The target is a histidine kinase from Bdellovibrionota, or possibly one domain of it; histidine kinases are signaling proteins that bacteria use to sense and respond to their surroundings. The binder is a minibinder, a small helical protein. Everything reported here, structures and outcomes alike, is a computed prediction and not a measurement.

Target sequence: MKHISVEEFTTPAVHVVDQNASIDIAFKIMKDNGIRHLPVSDGNQIVGIISERDVMSIYGKSWCDGVLVKDFMNESVLAVNKDDSLGEVAYQLSSNKVGSAIVLNNRNRVYGIFTVTDALNALVEVFVDDAYKRSDLRN

Starting binder sequence: MSEEELKKLQEELLELLKYMKEYFKRKAEETGDEEYGRLYRKARALYIIFKRNKDKISAEDIKEMLKELRNLFEVAQELAEEEKKKKKKKK

Predicted complex (target, then binder):
């Protein structure tokens, strides 16, 4: 049976933000690097995920000065290993009703973020590929 | 606006933020709906900001926070209407 790891459809995360950083810093990192989700660290492990959509709701307002990433981050973090089955990870996203998972490498460091959008794109790619292969069997 | 009026408005706003934060937390837990999770995180952030900076928040800042609260209520009303529609369709 062909193993499809979650890694194959995970966007690598090269940036992590400290939970005590300001949301302005997190927003700048996301805009400068064209990313919409940013893992949040406490210095040892990932403790949350902050998204561009969440930050945009309050970014730039004078009364939001001093808002920390930890004050706004999504603490409902699902963590998986990069070698885990794509299908199992997608199932965990659905059953835990979370929008994303932190994908860890074999050293327990962040490899990337796997989102529900990534799962949908992977499903489309696999399903379309299977349909195409079935069509080719008629040759 | 007098200093006493401002302080009373600040206290009322803090109580409203606390209520909204707790309400959205319960709805997020009950429904598993990520949109309620986003409302909770925004209400929590507003509550923390206001509580942390209470002495530094101007009347103009409060007006802006009230606009954000109004937006939160509008989204919550839309979610509640969607829940009612889902319950009707399960018949």
């Amino acid at each position: 049976m062909k193993h499809i790891s979650v890694e194959e459809f995970t966007t690598p995360a090269v940036h992590v933000v400290d939970q005590n950083a300001s949301i302005d810093i997190a927003f700048k990192i996301m805009k400068d690097n064209g990313i919409r989700h940013l893992p949040v660290s406490d210095g040892n492990q990932i403790v949350g995920i902050i998204s561009e959509r969440d930050v945009m709701s309050i970014y730039g307002k004078s009364w939001c000065d001093g808002v920390l990433v930890k004050d706004f981050m999504n603490e409902s973090v699902l963590a998986v290993n990069k070698d885990d089955s794509l299908g199992e990870v997608a199932y965990q996203l659905s059953s835990n009703k979370v929008g994303s998972a932190i994908v860890l490498n074999n050293r327990n460091r962040v490899y990337g973020i796997f989102t529900v959008t990534d799962a949908l794109n992977a499903l489309v790619e696999v399903f379309v590929d299977d349909a195409y292969k079935r069509s080719d069997l008629r040759n | 606006m007098s200093e006493e009026e401002l302080k009373k408005l600040q206290e009322e706003l803090l109580e409203l933020l606390k209520y909204m934060k707790e309400y959205f937390k319960r709805k997020a837990e009950e429904t598993g709906d990520e949109e309620y999770g986003r409302l909770y995180r925004k209400a929590r952030a507003l509550y923390i900001i206001f509580k942390r900076n209470k002495d530094k928040i101007s009347a103009e800042d409060i007006k802006e926070m009230l606009k954000e609260l109004r937006n939160l209520f509008e989204v919550a009303q839309e979610l509640a209407e969607e829940e009612k529609k889902k319950k009707k369709k399960k018949k």

The starting design lays its helices 2 and 3 against a patch of the target that mixes charge with exposed hydrophobic surface. In helix 2, binder residues R38 and R41 reach target D54, and E35 pairs with target R53. Further along, binder R44 bonds to the target backbone at D71 and M73 and forms a salt bridge with E75, while R52 bonds to the backbone of G66 and pairs with D71. Between these polar contacts sit smaller or greasy binder residues: A45 against F72, L46 against W63, I48 against D71, and I49 against W63, C64 and V67. Helix 3 also meets target W63, through D61, E64, M65 and E68, and E68 pairs with target K61 as well. Each step below tests one or more swaps on the parent sequence, meaning the best design so far.

### Step 1: G32K and R41H

For the binder carrying G32K and R41H, the association with the target is predicted to be strongly disfavored relative to the parent sequence, which stays as it was. G32 lies in a loop and only grazes target K97. R41, in helix 2, does more: it forms a salt bridge with target D54 and rests on N74. The model gives no trustworthy placement for the variant, so its new contacts cannot be read. A likely factor is that histidine, smaller and mostly uncharged at neutral pH, is a poorer partner for an aspartate than arginine is, though the two swaps are not separated.

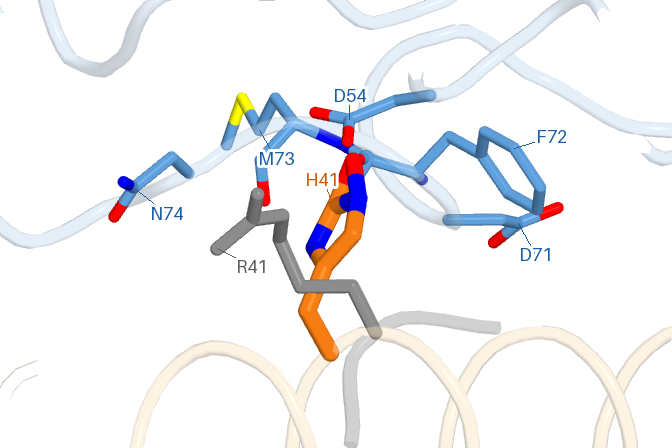
Close-up of R41H, with the old side chain in gray, the new one in orange and target residues including D54, F72 and N74 in blue. In every panel, a dashed line is a polar contact in that particular model; the text follows the consensus of the predictions, so the two can differ.

### Step 2: G32W, R41I, I49Y and N53K

G32W, R41I, I49Y and N53K together are predicted to leave the hold of the binder on the target looser than in the parent sequence, which is kept. R41 again gives up its place beside target D54 and N74, this time to isoleucine. I49, in helix 2, packs against target W63, C64 and V67 before the swap to tyrosine. G32 and N53 sit at the margin, close to target K97 and D65 but with little contact. No reliable pose comes back for the variant. Isoleucine carries no charge to offer D54, which may contribute, but four swaps at once leave the cause open.

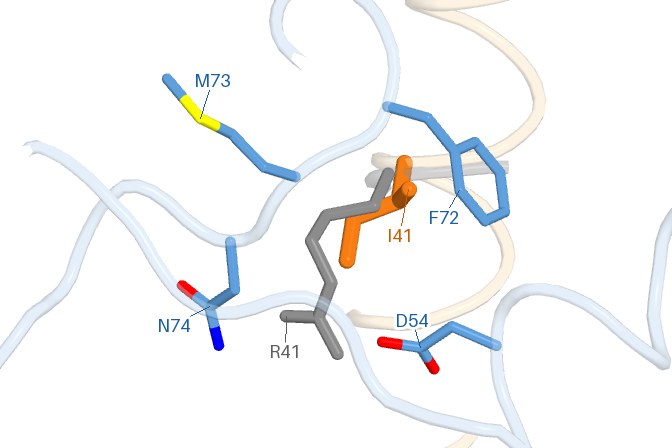
Close-up of R41I, with target residues D54, F72, M73 and N74.

### Step 3: I49V and F73E

The I49V and F73E substitutions are predicted to enhance affinity for the target, and both are carried into the parent sequence. I49 packs on target W63, C64 and V67; V49 keeps W63 and V67 and meets G66 in place of C64. F73 is in helix 3 and has no steady contact with the target, either as phenylalanine or as glutamate. Elsewhere, binder E64 loses its hydrogen bond to W63. Valine is still hydrophobic but slightly smaller, so it may suit this greasy spot at least as well. The contacts do not show what F73E contributes, and the predicted gain belongs to the pair.

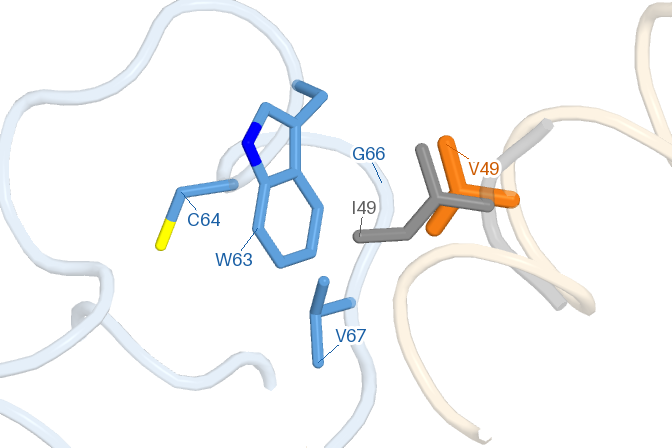
Close-up of I49V, with target residues W63, C64, G66 and V67.

### Step 4: V49W and E68V

In this computational screen, V49W with E68V is predicted to weaken binding by a large margin, and the parent sequence stands. V49 in helix 2 packs on target W63, G66 and V67. E68 in helix 3 lies over K61 and W63, with a salt bridge to K61 and a hydrogen bond to W63. The variant has no dependable pose, so neither new side chain can be placed. Tryptophan is far bulkier than valine, and valine cannot pair with a lysine; either change could plausibly hurt, and this step does not say which matters more.

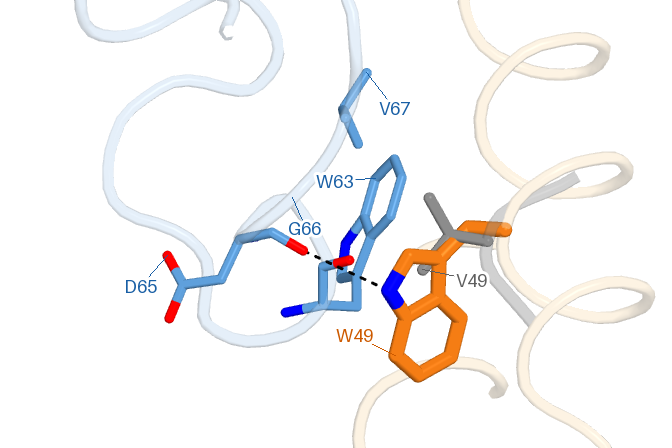
Close-up of V49W, with target residues W63, D65, G66 and V67.

### Step 5: E68I

Scored: E68I, alone. Verdict: a predicted loss, so E68 stays in the parent sequence. Here the variant keeps a readable pose. E68 contacts K61 through a salt bridge and W63 through packing and a hydrogen bond. I68 still packs on W63, but the salt bridge and the hydrogen bond are gone. Nearby, binder R41 no longer rests on target F72, and E64 no longer packs on W63. Because this swap stands by itself, the loss can be assigned to it: isoleucine keeps the greasy contact but probably cannot make up for the missing charge opposite K61.

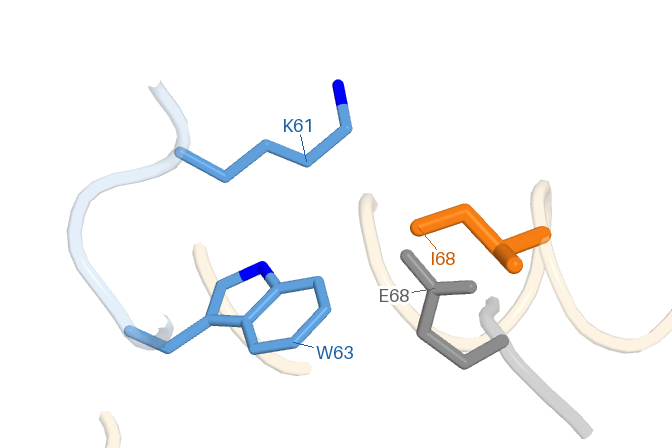
Close-up of E68I, with target residues K61 and W63.

### Step 6: G37N, L46I, E60K and D61S

The likely effect of G37N, L46I, E60K and D61S together is that binding gets stronger, and all four enter the parent sequence. In helix 2, G37 has no steady contact, while N37 comes within light reach of target N74 and S76. Position 46 packs on W63 both as leucine and as isoleucine, two side chains of the same size and character. In helix 3, positions 60 and 61 have no steady contact with the target on either side of the change. Binder R41 gains a hydrogen bond to the backbone of F72, while V49 and E64 lose some packing. An extra polar group near N74 may help, but the contacts do not single out one swap.

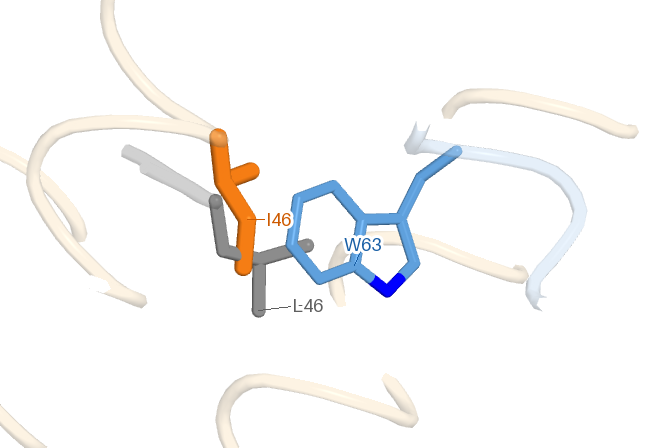
Close-up of L46I, with target residue W63.

### Step 7: E35Q and I46Y

For the binder carrying E35Q and I46Y, the association with the target is predicted to be strongly disfavored relative to the parent sequence, which is unchanged. E35, in helix 2, forms a salt bridge with target R53; Q35 has no steady contact. I46 packs on W63, and Y46 packs on both W63 and I58. Around them, binder K42 loses I58, A45 loses W63, and E68 no longer packs on K61, although V49 regains V67. Glutamine is neutral, which fits the lost salt bridge, and the larger tyrosine may crowd its neighbors. The two effects cannot be told apart.

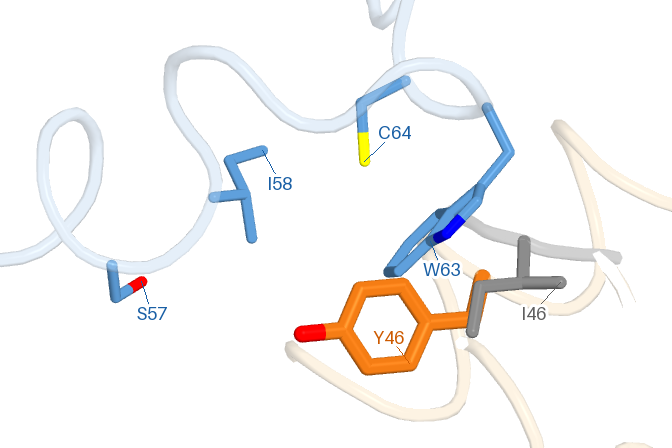
Close-up of I46Y, with target residues S57, I58, W63 and C64.

### Step 8: A45P and E68N

A45P with E68N is predicted to leave the hold of the binder on the target much looser than in the parent sequence, which is kept. A45 sits within helix 2 and packs on target W63. E68 holds K61 through its salt bridge and also rests on W63. The model does not settle on a pose for the variant. Proline tends to break or kink a helix when placed inside one, and helix 2 carries most of the interface, so A45P is a plausible source of trouble. Asparagine also lacks the charge that E68 offers K61.

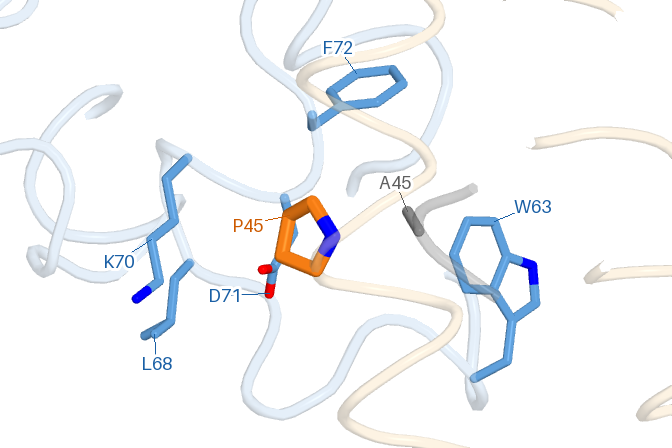
Close-up of A45P, with the variant laid onto the earlier design's pose and target residues including W63, D71 and F72.

### Step 9: E35D and R41F

The E35D and R41F substitutions are predicted to reduce affinity for the target sharply, and neither is kept. E35 pairs with target R53. R41 now does several jobs: a salt bridge with D54, a hydrogen bond to the backbone of F72, and packing on F72 and N74. The variant's pose is too uncertain to read. Aspartate keeps the charge of glutamate on a shorter side chain, whereas phenylalanine removes the positive charge facing D54 altogether. That second change seems the more serious, but the pair was tested only together.

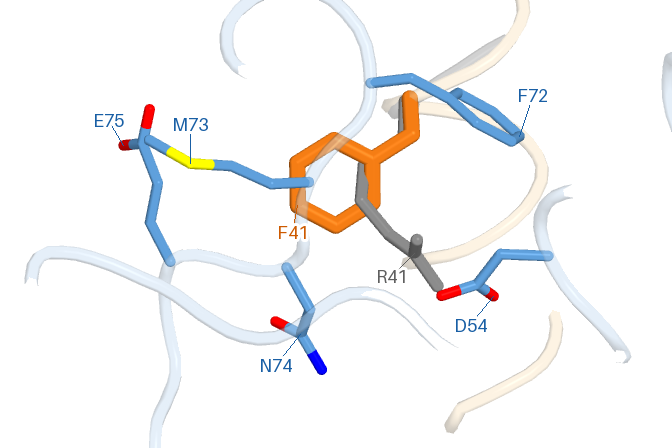
Close-up of R41F, with the variant laid onto the earlier design's pose and target residues including D54, F72 and N74.

### Step 10: R41F, V49L, R52N and A76G

In this computational screen, the set R41F, V49L, R52N and A76G is predicted to weaken binding greatly, and the parent sequence holds. R41 contacts target D54, F72 and N74, as before. R52, also in helix 2, bonds to the backbone of G66 and forms a salt bridge with D71. V49 has only light contact with W63 and V67 at this stage, and A76 in helix 3 has none that is steady. No firm pose emerges for the variant. Two arginines that face target aspartates lose their positive charge here, which probably matters, though the separate shares are unknown.

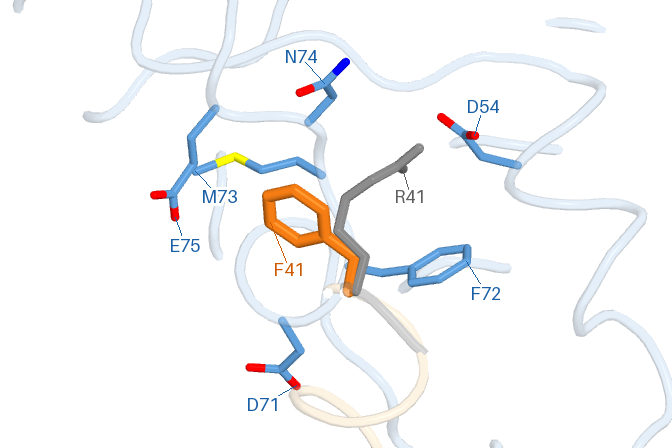
Close-up of R41F, with the variant laid onto the earlier design's pose and target residues including D54, D71 and F72.

### Step 11: N37D and R52L

Scored: N37D with R52L. Verdict: a predicted loss, leaving the parent sequence in place. N37 lightly touches target N74 and S76; D37 keeps only N74. The larger change in contacts is at position 52. R52 bonds to the G66 backbone and pairs with D71, whereas L52 has no steady contact with the target at all. Leucine has neither charge nor hydrogen-bonding groups in its side chain, so it cannot replace either interaction. That probably accounts for much of the loss, although N37D came along with it.

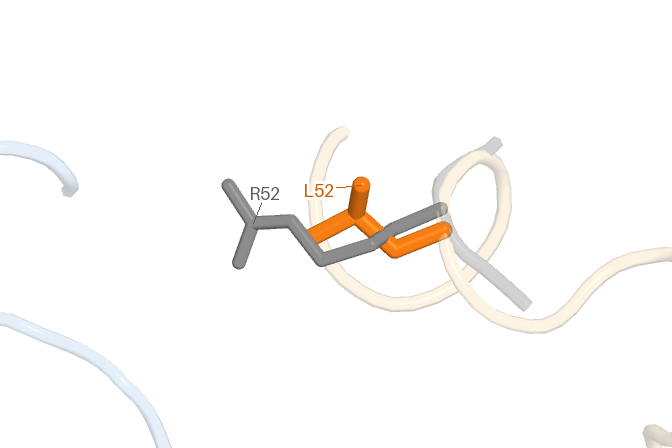
Close-up of R52L, with the old binder laid onto the new pose and no target residue close enough to be drawn.

### Step 12: E35A, R41E, R44F and A45G

The likely effect of E35A, R41E, R44F and A45G is that binding gets much weaker, and none is carried forward. All four positions lie in helix 2 and all touch the target: E35 at R53, R41 at D54, F72 and N74, R44 at the backbone of D71 and M73 and at E75, and A45 at W63. The model offers no confident placement for the variant. R41E puts a negative charge where target D54 is also negative, so repulsion is a reasonable suspect, but with so much altered at once no swap can be blamed alone.

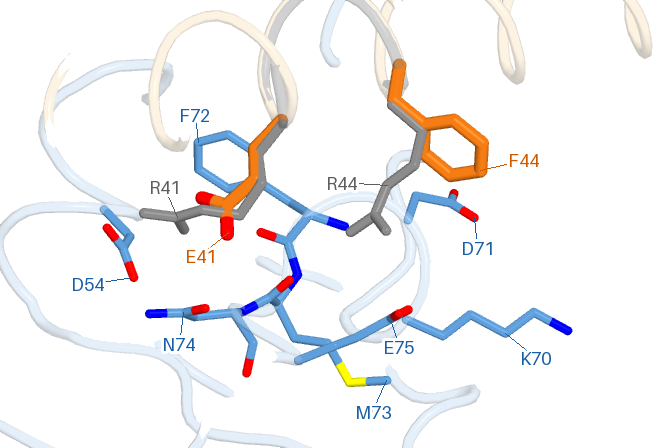
Close-up of R41E and R44F, with the variant laid onto the earlier design's pose and target residues including D54, D71, F72 and E75.

### Step 13: K42E, A45S, E64Y and E68L

For the binder carrying K42E, A45S, E64Y and E68L, the association with the target is predicted to be strongly disfavored relative to the parent sequence, which remains. In the parent, K42 packs on target S57, I58 and F72, A45 on W63, and E64 bonds to S62, while E68 holds K61. In the variant the binder settles elsewhere. E42 lies by L120 and N121, Y64 meets M1, G87 and V126, and L68 meets L86, A90 and L123; S45 has no steady contact. The two new larger hydrophobic side chains may favor that greasier surface, but the original contacts are given up.

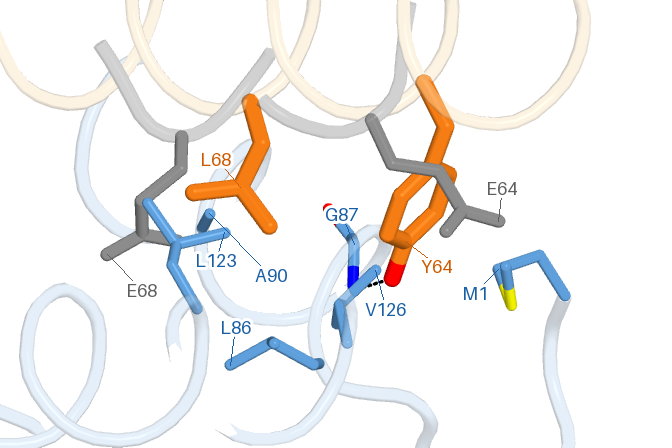
Close-up of E68L and E64Y, with the old binder laid onto the new pose and target residues including M1, L86, G87 and V126.

### Step 14: R41H and R44V

R41H with R44V is predicted to leave the hold of the binder on the target much looser than in the parent sequence, which is retained. R41 serves D54, F72 and N74, and R44 serves the backbone of D71 and M73 along with the side chain of E75. No pose can be trusted for the variant. Valine has no charge for E75 and no polar group for the backbone, and histidine is a weaker match for D54, so the likely cost is electrostatic. The pair does not show how it divides.

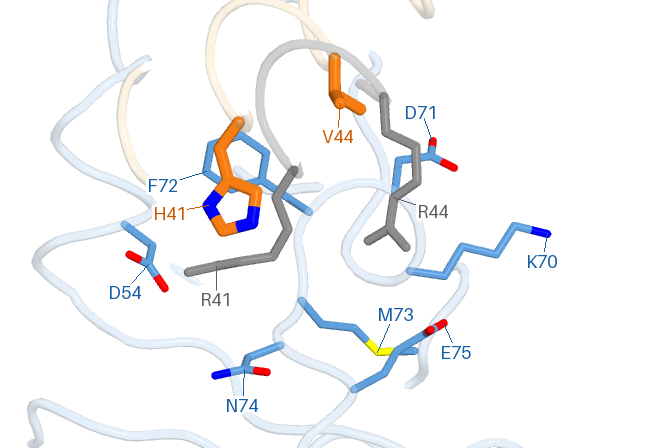
Close-up of R41H and R44V, with target residues including D54, D71, M73 and E75.

### Step 15: K42N and E68D

The K42N and E68D substitutions are predicted to reduce affinity for the target, and the parent sequence keeps K42 and E68. K42 packs on target S57, I58 and F72; the shorter N42 reaches only F72. D68 keeps the negative charge and the salt bridge with K61 and shows a hydrogen bond to W63, but no longer packs on W63. Both new side chains are shorter than the old, and lost reach is a plausible reason for the result, shared in unknown proportion.

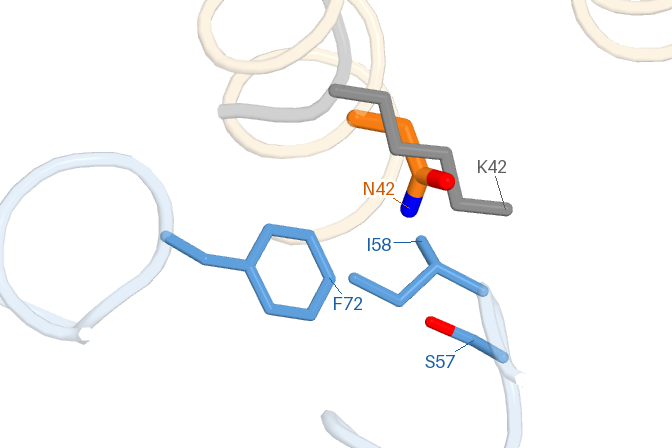
Close-up of K42N, with target residues S57, I58 and F72.

### Step 16: I48Y

In this computational screen, I48Y, tested alone, is predicted to strengthen binding, and Y48 joins the parent sequence. Position 48 in helix 2 packs on target D71 both before and after. Around it, binder N37 gains a hydrogen bond to N74, and A45 shifts from W63 to V67 and D71. The salt bridge between binder E35 and target R53 disappears. Tyrosine adds a polar hydroxyl to a large aromatic ring, which may suit a spot beside an aspartate better than a purely greasy side chain does. The listed contacts at position 48 itself do not show the difference.

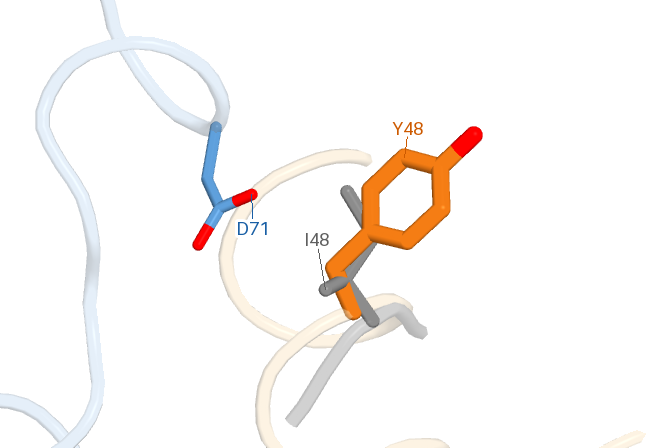
Close-up of I48Y, with target residue D71.

### Step 17: R41E, R44D, V49D and S61F

Scored: R41E, R44D, V49D and S61F. Verdict: a large predicted loss, and the parent sequence stays. R41 and R44 bring positive charge to target D54 and E75, V49 packs on G66 and V67, and S61 in helix 3 bonds to S62. The variant yields no pose worth reading. Two arginines become acids facing acidic target residues, and a third acid replaces a hydrophobic valine. Charge repulsion is the likeliest common thread, though S61F also removes a small polar partner of S62.

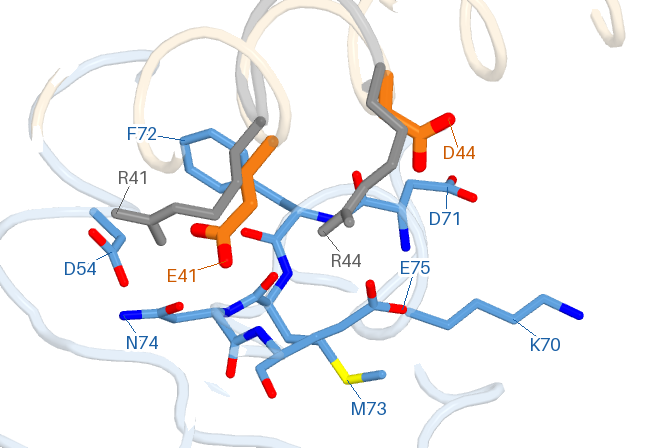
Close-up of R41E and R44D, with the variant laid onto the earlier design's pose and target residues including D54, D71, F72 and E75.

### Step 18: A59E and K84E

The likely effect of A59E and K84E is that binding gets neither stronger nor weaker, and the parent sequence is left as it was. Both positions are in helix 3, and neither has steady contact with the target before or after the change. Each swap alters the binder's charge, but away from the interface, which is consistent with a result so close to even.

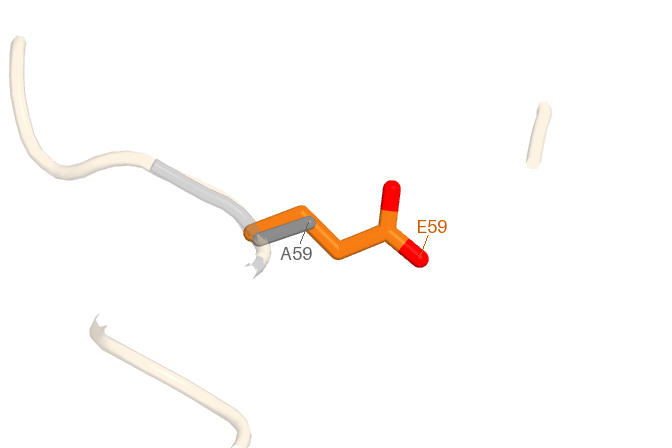
Close-up of A59E, with no target residue close enough to be drawn.

### The final design

The best design is the parent sequence from step 16. It differs from the start by G37N, L46I, I48Y, I49V, E60K, D61S and F73E, and it is predicted to bind far better than the starting design.

Final binder sequence: MSEEELKKLQEELLELLKYMKEYFKRKAEETGDEEYNRLYRKARAIYYVFKRNKDKISAKSIKEMLKELRNLEEVAQELAEEEKKKKKKKK

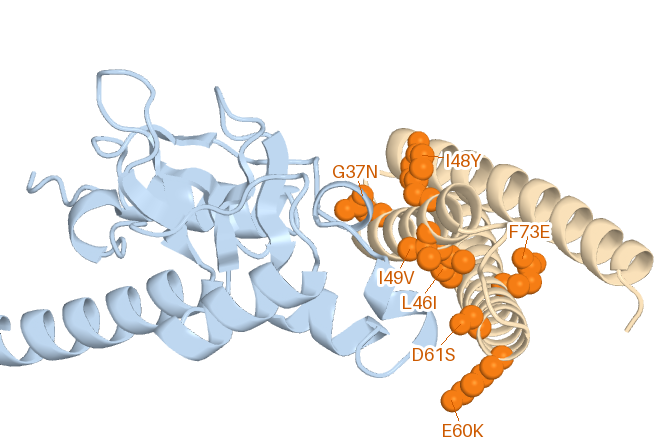
The whole final complex, with the target in pale blue, the binder in pale orange and the side chains that differ from the start as orange spheres.

### What this target wants from a binder

The predictions favor a binder whose helix 2 brings positive charge to the target's acidic residues. Arginine at 41 faces D54, at 44 it faces E75 and the backbone near D71, and at 52 it faces D71 and the backbone of G66. Every replacement tried at these positions, whether neutral, greasy or acidic, falls in a set predicted to lose. None was tested alone, so their individual weights stay uncertain.

Between the arginines, the predictions favor modest hydrophobic side chains. Valine at 49 arrives with a predicted gain, while tryptophan, leucine, tyrosine and aspartate there all appear in losing combinations. Leucine or isoleucine at 46 suits W63, and the one tyrosine tried there loses alongside E35Q. Alanine at 45 is best left alone, with proline an obvious risk inside a helix. Position 48 is different: tyrosine beside D71 is favored on its own evidence. Lysine at 42, which packs on I58 and F72, also looks worth keeping, though its replacements were never isolated.

On helix 3, glutamate at 68 is the clearest requirement, because isoleucine alone is predicted to cost binding; a negative charge with enough reach suits K61. Small polar residues fit near S62 and N74, as S61 and N37 do in the final design. The pairing of E35 with R53 is less certain: swaps there sit in losing sets, yet the final design does without that contact. What to avoid, then, is acid facing D54, D71 or E75, bulk at 49, and the loss of charge opposite K61. Positions away from the interface, such as 59 and 84, appear free to vary.